Side-chain swaps in an antibody Fv designed against Neisseria mAFB alternative

The target is mAFB alternative from Neisseria, possibly a single domain of it: MSLTVDGEMAGGNRPPKSITSNSKADASTQPSLQAQLIGEQISSGHAYNKHVIRQQEFTDLNINSPADFARHIENIVSHPTNMKELPRGRTAYWDDKTGTIVIRDKNSDDGGTAFRPTSGKKYYDDL

The starting antibody Fv has these heavy and light variable domains: VH: QVQLVESGGGLVKPGGSLRLSCVSSGFLIDNHDMSWVRQAPGGGLEWVANIFLGLDYKYYVDSVKGRFTSSRDNTKNSLFLQLNSLRAEDTGIYYCTRTANGIDNWGQGTLVTVSS VL: DVVLTQSPLSLPVILGQPASISCRSSQSLVTSDGVTWLNWFQQRPGQSPRRLIYKLSERSSGVPERFSGSGSGTDFTLEISRVEAEDVGIYYCMQTKTTSDTFGQGTKVEIK

The site has two sides. One is a stretch of strand and loop from target Glu85 to Arg90, which includes Pro87 and Arg88. The other is built from the target's helical residues His46, Lys50, His51 and Tyr123, with Ile103, Thr113 and Phe115 on strands. At the start, the light chain mainly meets the first side, while the heavy chain reaches both, as well as the target loop around Asn107.

Antibody residues are always marked heavy or light, and unmarked residues are the target's. Numbering is sequential along each chain. Every structure, gain, loss and neutral result here is a computational estimate, not a measurement. Each mutant is made from the running best and compared with it.

The first mutant swaps light Lys97 to Leu in CDR-L3, where the lysine's backbone hydrogen-bonds to that of target Gly89. The result is a predicted gain, and this becomes the running best. The pose shifts and the backbone bond moves to target Arg88. Heavy Asn31 picks up target Thr118 and Ser119, while heavy Asp33 trades its salt bridge with Arg90 for a hydrogen bond to Tyr123. Removing a positive charge near the target's arginines may help, though the movement makes the cause hard to place.

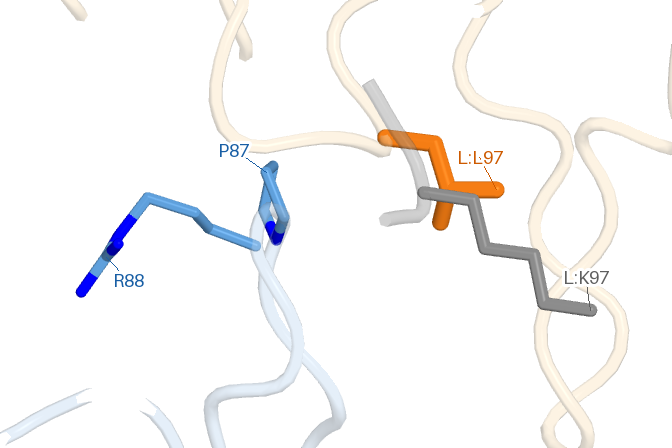
Light Lys97 to Leu near target Pro87 and Arg88, with the old side chain gray, the new one orange and target residues blue. These views use one predicted model apiece and draw its polar contacts as dashes; the description keeps to bonds found in a majority of the models.

The next mutant combines heavy Asn31 to Tyr, heavy Ala100 to Val, light Asp33 to Lys and light Thr96 to Ser. Beforehand, heavy Asn31 contacts target Thr118 and Ser119, heavy Ala100 rests on Asp126, light Asp33 sits near the similarly charged Glu85, and light Thr96 grazes Pro87. The modelled interface improves, and all four swaps are carried forward.

In another shifted pose, heavy Tyr31 lies against target His51, Phe115 and Tyr123, heavy Val100 meets Leu127, light Lys33 rests on Glu85, and light Ser96 bonds backbone to backbone with Arg88. Heavy Asp33 now forms salt bridges with Arg88 and Arg90. Aromatic packing and relief of charge repulsion are both plausible reasons, but no single swap can take the credit.

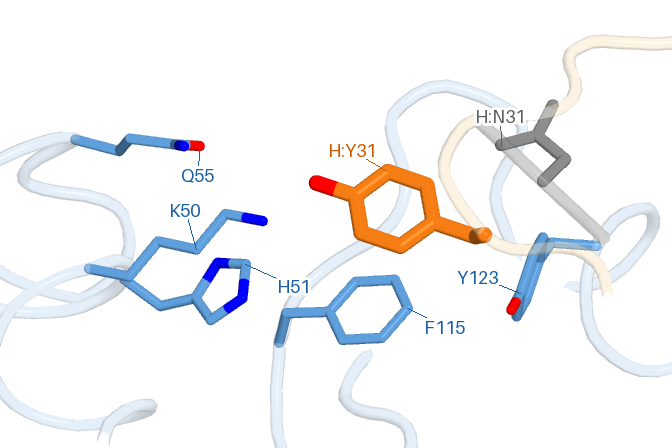
Heavy Asn31 to Tyr among target Lys50, His51, Gln55, Phe115 and Tyr123, with the old binder laid onto the new pose.

Heavy Asp33 to Thr changes the CDR-H1 residue that pairs with target Arg88 and Arg90. The predicted loss is large, and the running best stays. The mutant cannot be placed reliably on the target, so there are no new contacts to read. Threonine is neutral, and the likely problem is that the arginines lose their countercharge.

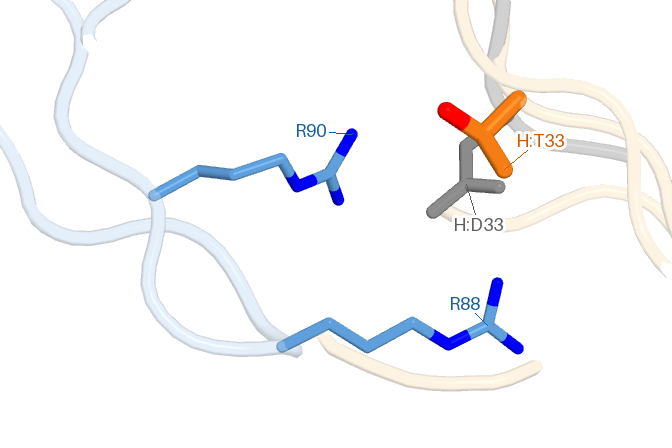
Heavy Asp33 to Thr beside target Arg88 and Arg90, with the mutant laid onto the earlier pose.

Another mutant pairs heavy Asp33 to Glu, at the same salt bridges, with light Thr31 to Tyr, where the threonine hydrogen-bonds to target Glu85. It is far inferior by the score and is dropped. No trustworthy pose emerges. Glutamate keeps the charge but may carry it too far out, or the tyrosine may be too bulky beside Glu85. This mutant cannot distinguish the two.

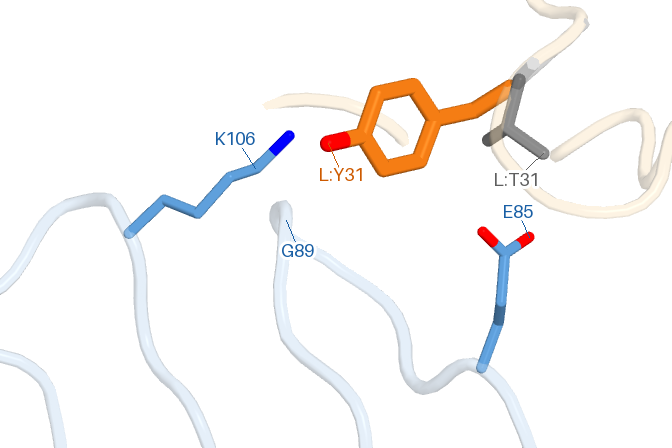
Light Thr31 to Tyr near target Glu85, Gly89 and Lys106, with the mutant laid onto the earlier pose.

Heavy Tyr59 to Phe removes a CDR-H2 hydroxyl that bonds to the backbone of target Asn107. The modelled interaction gets weaker, so the tyrosine stays. The phenylalanine only brushes Asn107, and heavy Tyr31 loses its contact with His51. Since the ring is retained, the missing hydrogen bond is the simplest explanation.

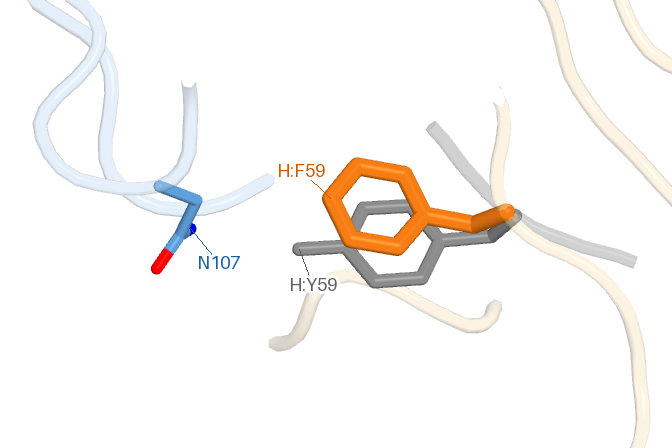
Heavy Tyr59 to Phe beside target Asn107.

Heavy Asp33 to Asn puts an amide of nearly the same shape in place of the carboxylate facing target Arg88 and Arg90. The swap is predicted to be severely damaging and is not kept. The binding geometry becomes uncertain, as it does with threonine. Because size hardly changes, this points to the negative charge as the feature that matters.

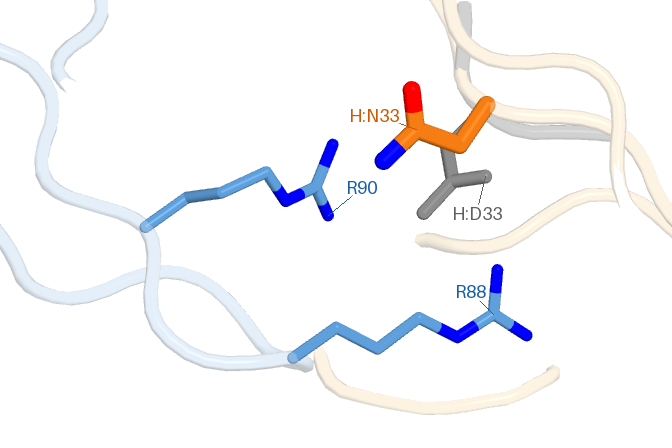
Heavy Asp33 to Asn beside target Arg88 and Arg90, with the mutant laid onto the earlier pose.

Next come heavy Tyr31 to Val, heavy Lys58 to Ser, light Val35 to His and light Asp101 to Ala, all together. Heavy Tyr31 lies against target His51, Phe115 and Tyr123, and heavy Lys58 has no lasting contact. Light Val35 touches Glu85, and light Asp101 forms a salt bridge with Arg88. The modelled interface deteriorates, and none of the swaps is retained.

Heavy Val31 reaches only Tyr123, and heavy Ser58 remains unengaged. Light His35 adds a hydrogen bond to Glu85, but Arg88 loses its salt bridges to both chains and its hydrogen bond to heavy Thr99. Reduced aromatic packing and a poorly paired arginine probably outweigh the new bond.

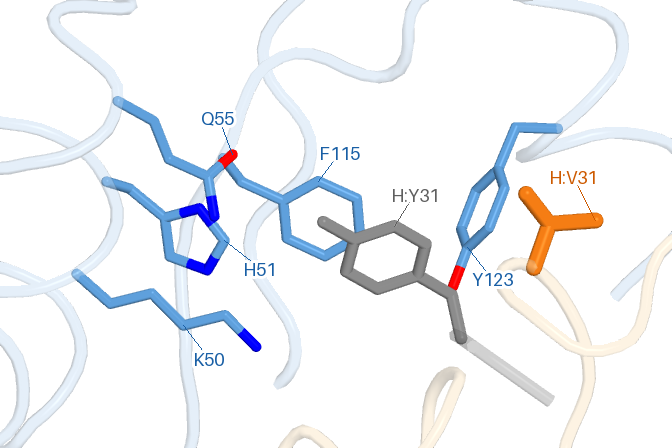
Heavy Tyr31 to Val among target Lys50, His51, Gln55, Phe115 and Tyr123.

A different set is heavy Asp30 to Tyr, heavy Lys58 to Arg, heavy Val100 to Ala and light Leu97 to Phe. Heavy Asp30 grazes target Lys50, heavy Lys58 has no regular partner, heavy Val100 rests on Leu127, and light Leu97 skims Arg88 and Gly89. A large predicted loss leaves the running best unchanged. Without a dependable pose, contacts cannot explain it. The added rings may crowd the interface, or the lost acid and valine packing may matter.

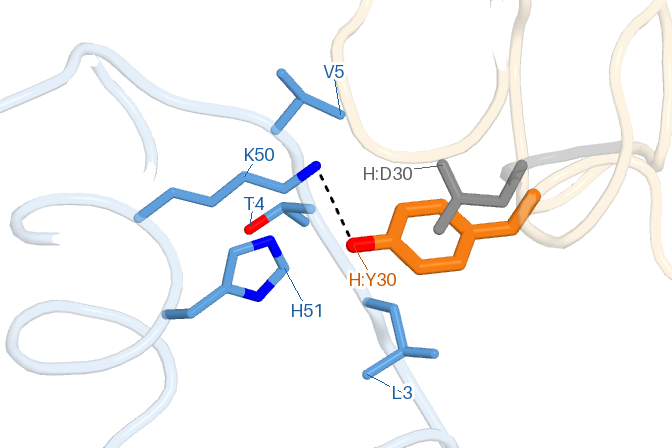
Heavy Asp30 to Tyr with target Leu3, Thr4, Val5, Lys50 and His51.

Heavy Gly54 to Asp, in CDR-H2, comes with light Leu97 to Ile. Both old residues make only glancing contact, the glycine with target His46 and the leucine with Arg88 and Gly89. The modelled interaction gets much stronger, making this the running best.

Heavy Asp54 forms a salt bridge with target Lys50, hydrogen-bonds to His46, His51 and Thr113, and lies against Phe115. Heavy Asp30 also pairs with Lys50, although heavy Tyr59 loses its bond to Asn107. Light Ile97 touches as little as the leucine did. The contacts suggest that the aspartate is responsible, filling a pocket of hydrogen-bond donors and positive charge that glycine leaves empty.

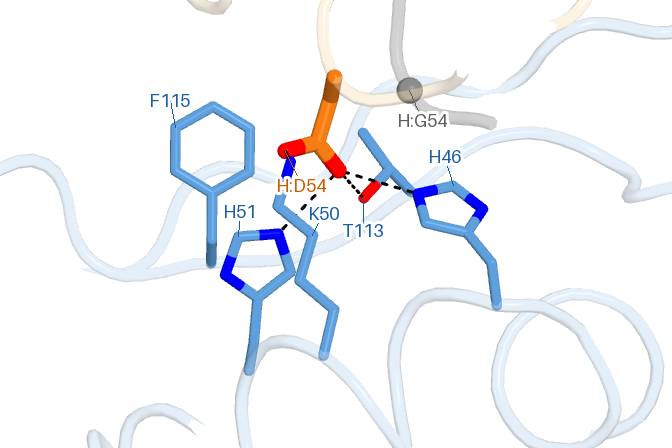
Heavy Gly54 to Asp among target His46, Lys50, His51, Thr113 and Phe115.

The following mutant has heavy Phe52 to Ile and light Thr99 to Asn. The phenylalanine lightly contacts target Arg90 and Asp105, and the threonine bonds through its backbone to Arg88. The pair is inferior by the score and is set aside. Light Asn99 keeps the backbone bond, and heavy Ile52 brushes Arg88 and Arg90. Elsewhere, heavy Asp30 loses its salt bridge to Lys50 and heavy Asp54 its backbone bond to His46, so the cost may be indirect.

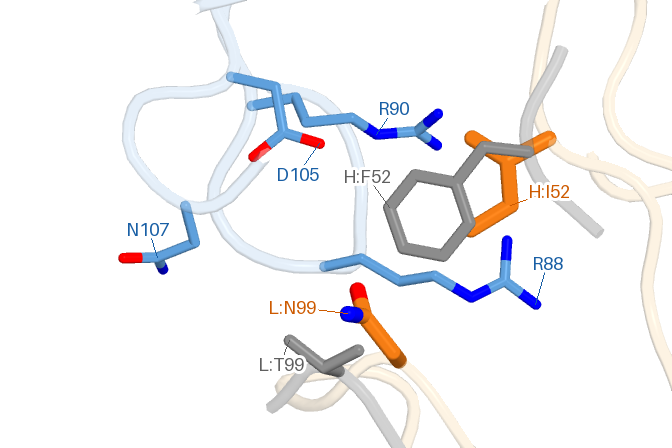
Light Thr99 to Asn and heavy Phe52 to Ile with target Arg88, Arg90, Asp105 and Asn107.

Heavy His32 to Tyr alters a CDR-H1 residue that only just reaches target Leu127. This swap is predicted to be advantageous and joins the running best. The tyrosine settles against both Tyr123 and Leu127. Its larger ring probably covers this hydrophobic patch better than the more polar imidazole does.

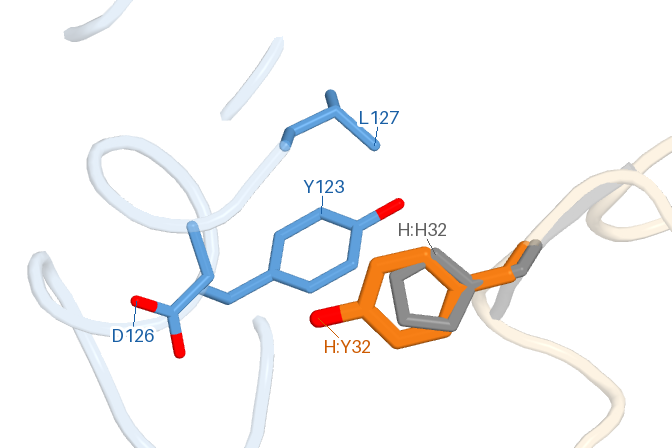
Heavy His32 to Tyr near target Tyr123, Asp126 and Leu127.

Light Ile97 to Leu restores the earlier residue at a position skimming target Arg88 and Gly89. The swap is predicted to be tolerated, with essentially no change, and isoleucine stays. Leucine makes the same faint contacts. Since the two are interchangeable here, the earlier large predicted gain can be assigned to heavy Gly54 to Asp.

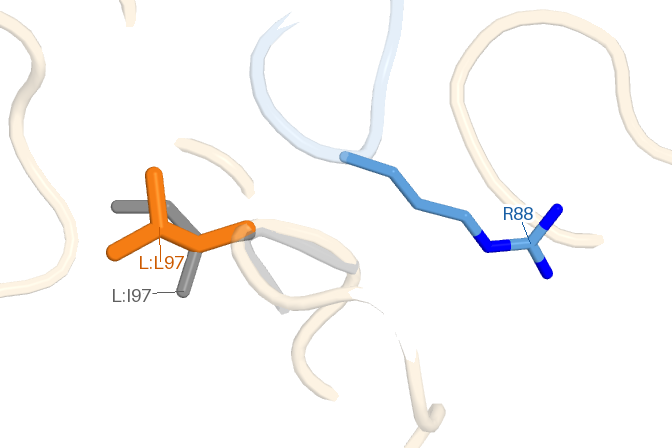
Light Ile97 to Leu beside target Arg88.

Heavy Phe52 to Ile is then paired with light Ile97 to Leu. In the running best, the phenylalanine grazes target Arg88 and Asp105, and the isoleucine Arg88 and Gly89. The mutant is about level by the score and is not adopted. Both new residues stay in marginal contact, and heavy Tyr57 gains packing against Ser108. The ring at heavy position 52 thus looks dispensable, which casts suspicion on light Thr99 to Asn in the earlier pairing, though that swap is not tested alone.

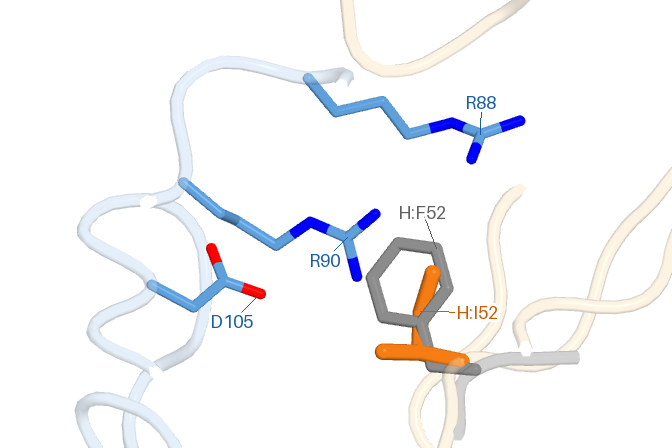
Heavy Phe52 to Ile near target Arg88, Arg90 and Asp105.

Another mutant brings together heavy Asp30 to Leu, heavy Asp33 to Asn, heavy Asn101 to Phe and light Ile97 to Leu. Heavy Asp30 pairs with target Lys50, and heavy Asp33 with Arg88 and Arg90. Heavy Asn101 brushes Glu85 and Pro87, while light Ile97 skims Arg88 and Gly89. The modelled interface deteriorates sharply, and the running best stands. No reliable placement is found. Heavy Asp33 to Asn was enough to do this on its own earlier, so it is the likely cause, though the other swaps may contribute.

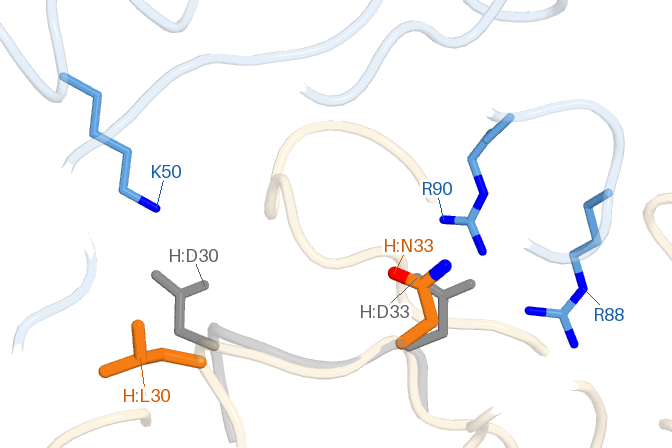
Heavy Asp33 to Asn and heavy Asp30 to Leu with target Lys50, Arg88 and Arg90, the mutant laid onto the earlier pose.

Heavy Leu55 to Ile changes the branching of a CDR-H2 side chain resting on target His46. The predicted effect is neutral, and leucine is kept. Isoleucine rests on the same histidine, suggesting that either shape supplies enough nonpolar surface.

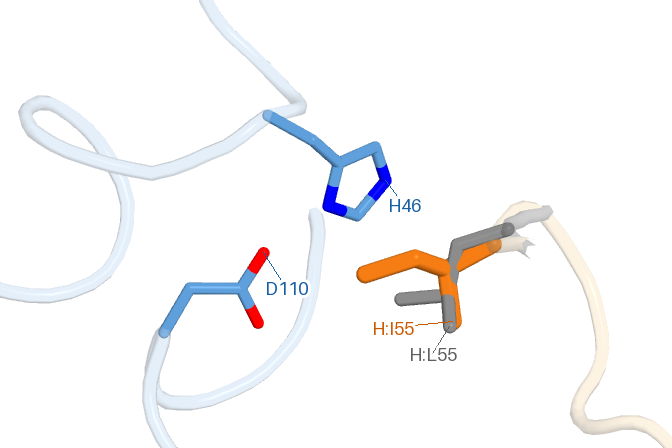
Heavy Leu55 to Ile near target His46 and Asp110.

The best design overall is the one reached with heavy His32 to Tyr: VH: QVQLVESGGGLVKPGGSLRLSCVSSGFLIDYYDMSWVRQAPGGGLEWVANIFLDLDYKYYVDSVKGRFTSSRDNTKNSLFLQLNSLRAEDTGIYYCTRTVNGIDNWGQGTLVTVSS VL: DVVLTQSPLSLPVILGQPASISCRSSQSLVTSKGVTWLNWFQQRPGQSPRRLIYKLSERSSGVPERFSGSGSGTDFTLEISRVEAEDVGIYYCMQSITTSDTFGQGTKVEIK

It differs from the start by heavy Tyr31, Tyr32, Asp54 and Val100, and by light Lys33, Ser96 and Ile97. It is far superior to the start by the score, and its interface is predicted with confidence.

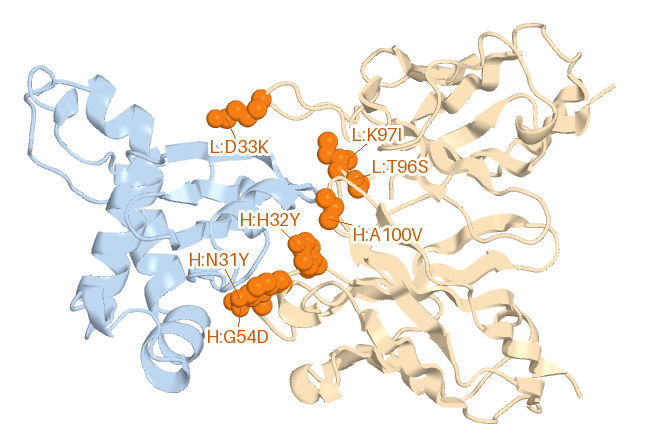
The whole final complex, with the target pale blue, the binder pale orange and side chains that differ from the start as orange spheres.

The predictions favor, above all, well-placed acids against this target's basic residues. Heavy Asp33 pairs with target Arg88 and Arg90, supported by light Asp101 at Arg88. Heavy Asp54 fills the polar pocket of His46, Lys50, His51 and Thr113, supported by heavy Asp30 at Lys50. They also favor tyrosines at heavy positions 31 and 32 over target Phe115, Tyr123 and Leu127, with the cleaner evidence at 32. Around target Glu85, the preferred design has light Thr31 as a hydrogen-bond partner and light Lys33 in place of an acid.

Leucine and isoleucine serve about equally at heavy 55 and light 97, and heavy 52 appears to accept isoleucine. The clearest thing to avoid is a neutral residue at heavy 33. Removing the hydroxyl of heavy Tyr59 is also unfavorable where tested. On the less direct evidence of combined swaps, the predictions discourage lengthening heavy Asp33, shrinking heavy Tyr31, neutralizing light Asp101, placing asparagine at light 99, or adding bulky rings at heavy 30, light 31 or light 97.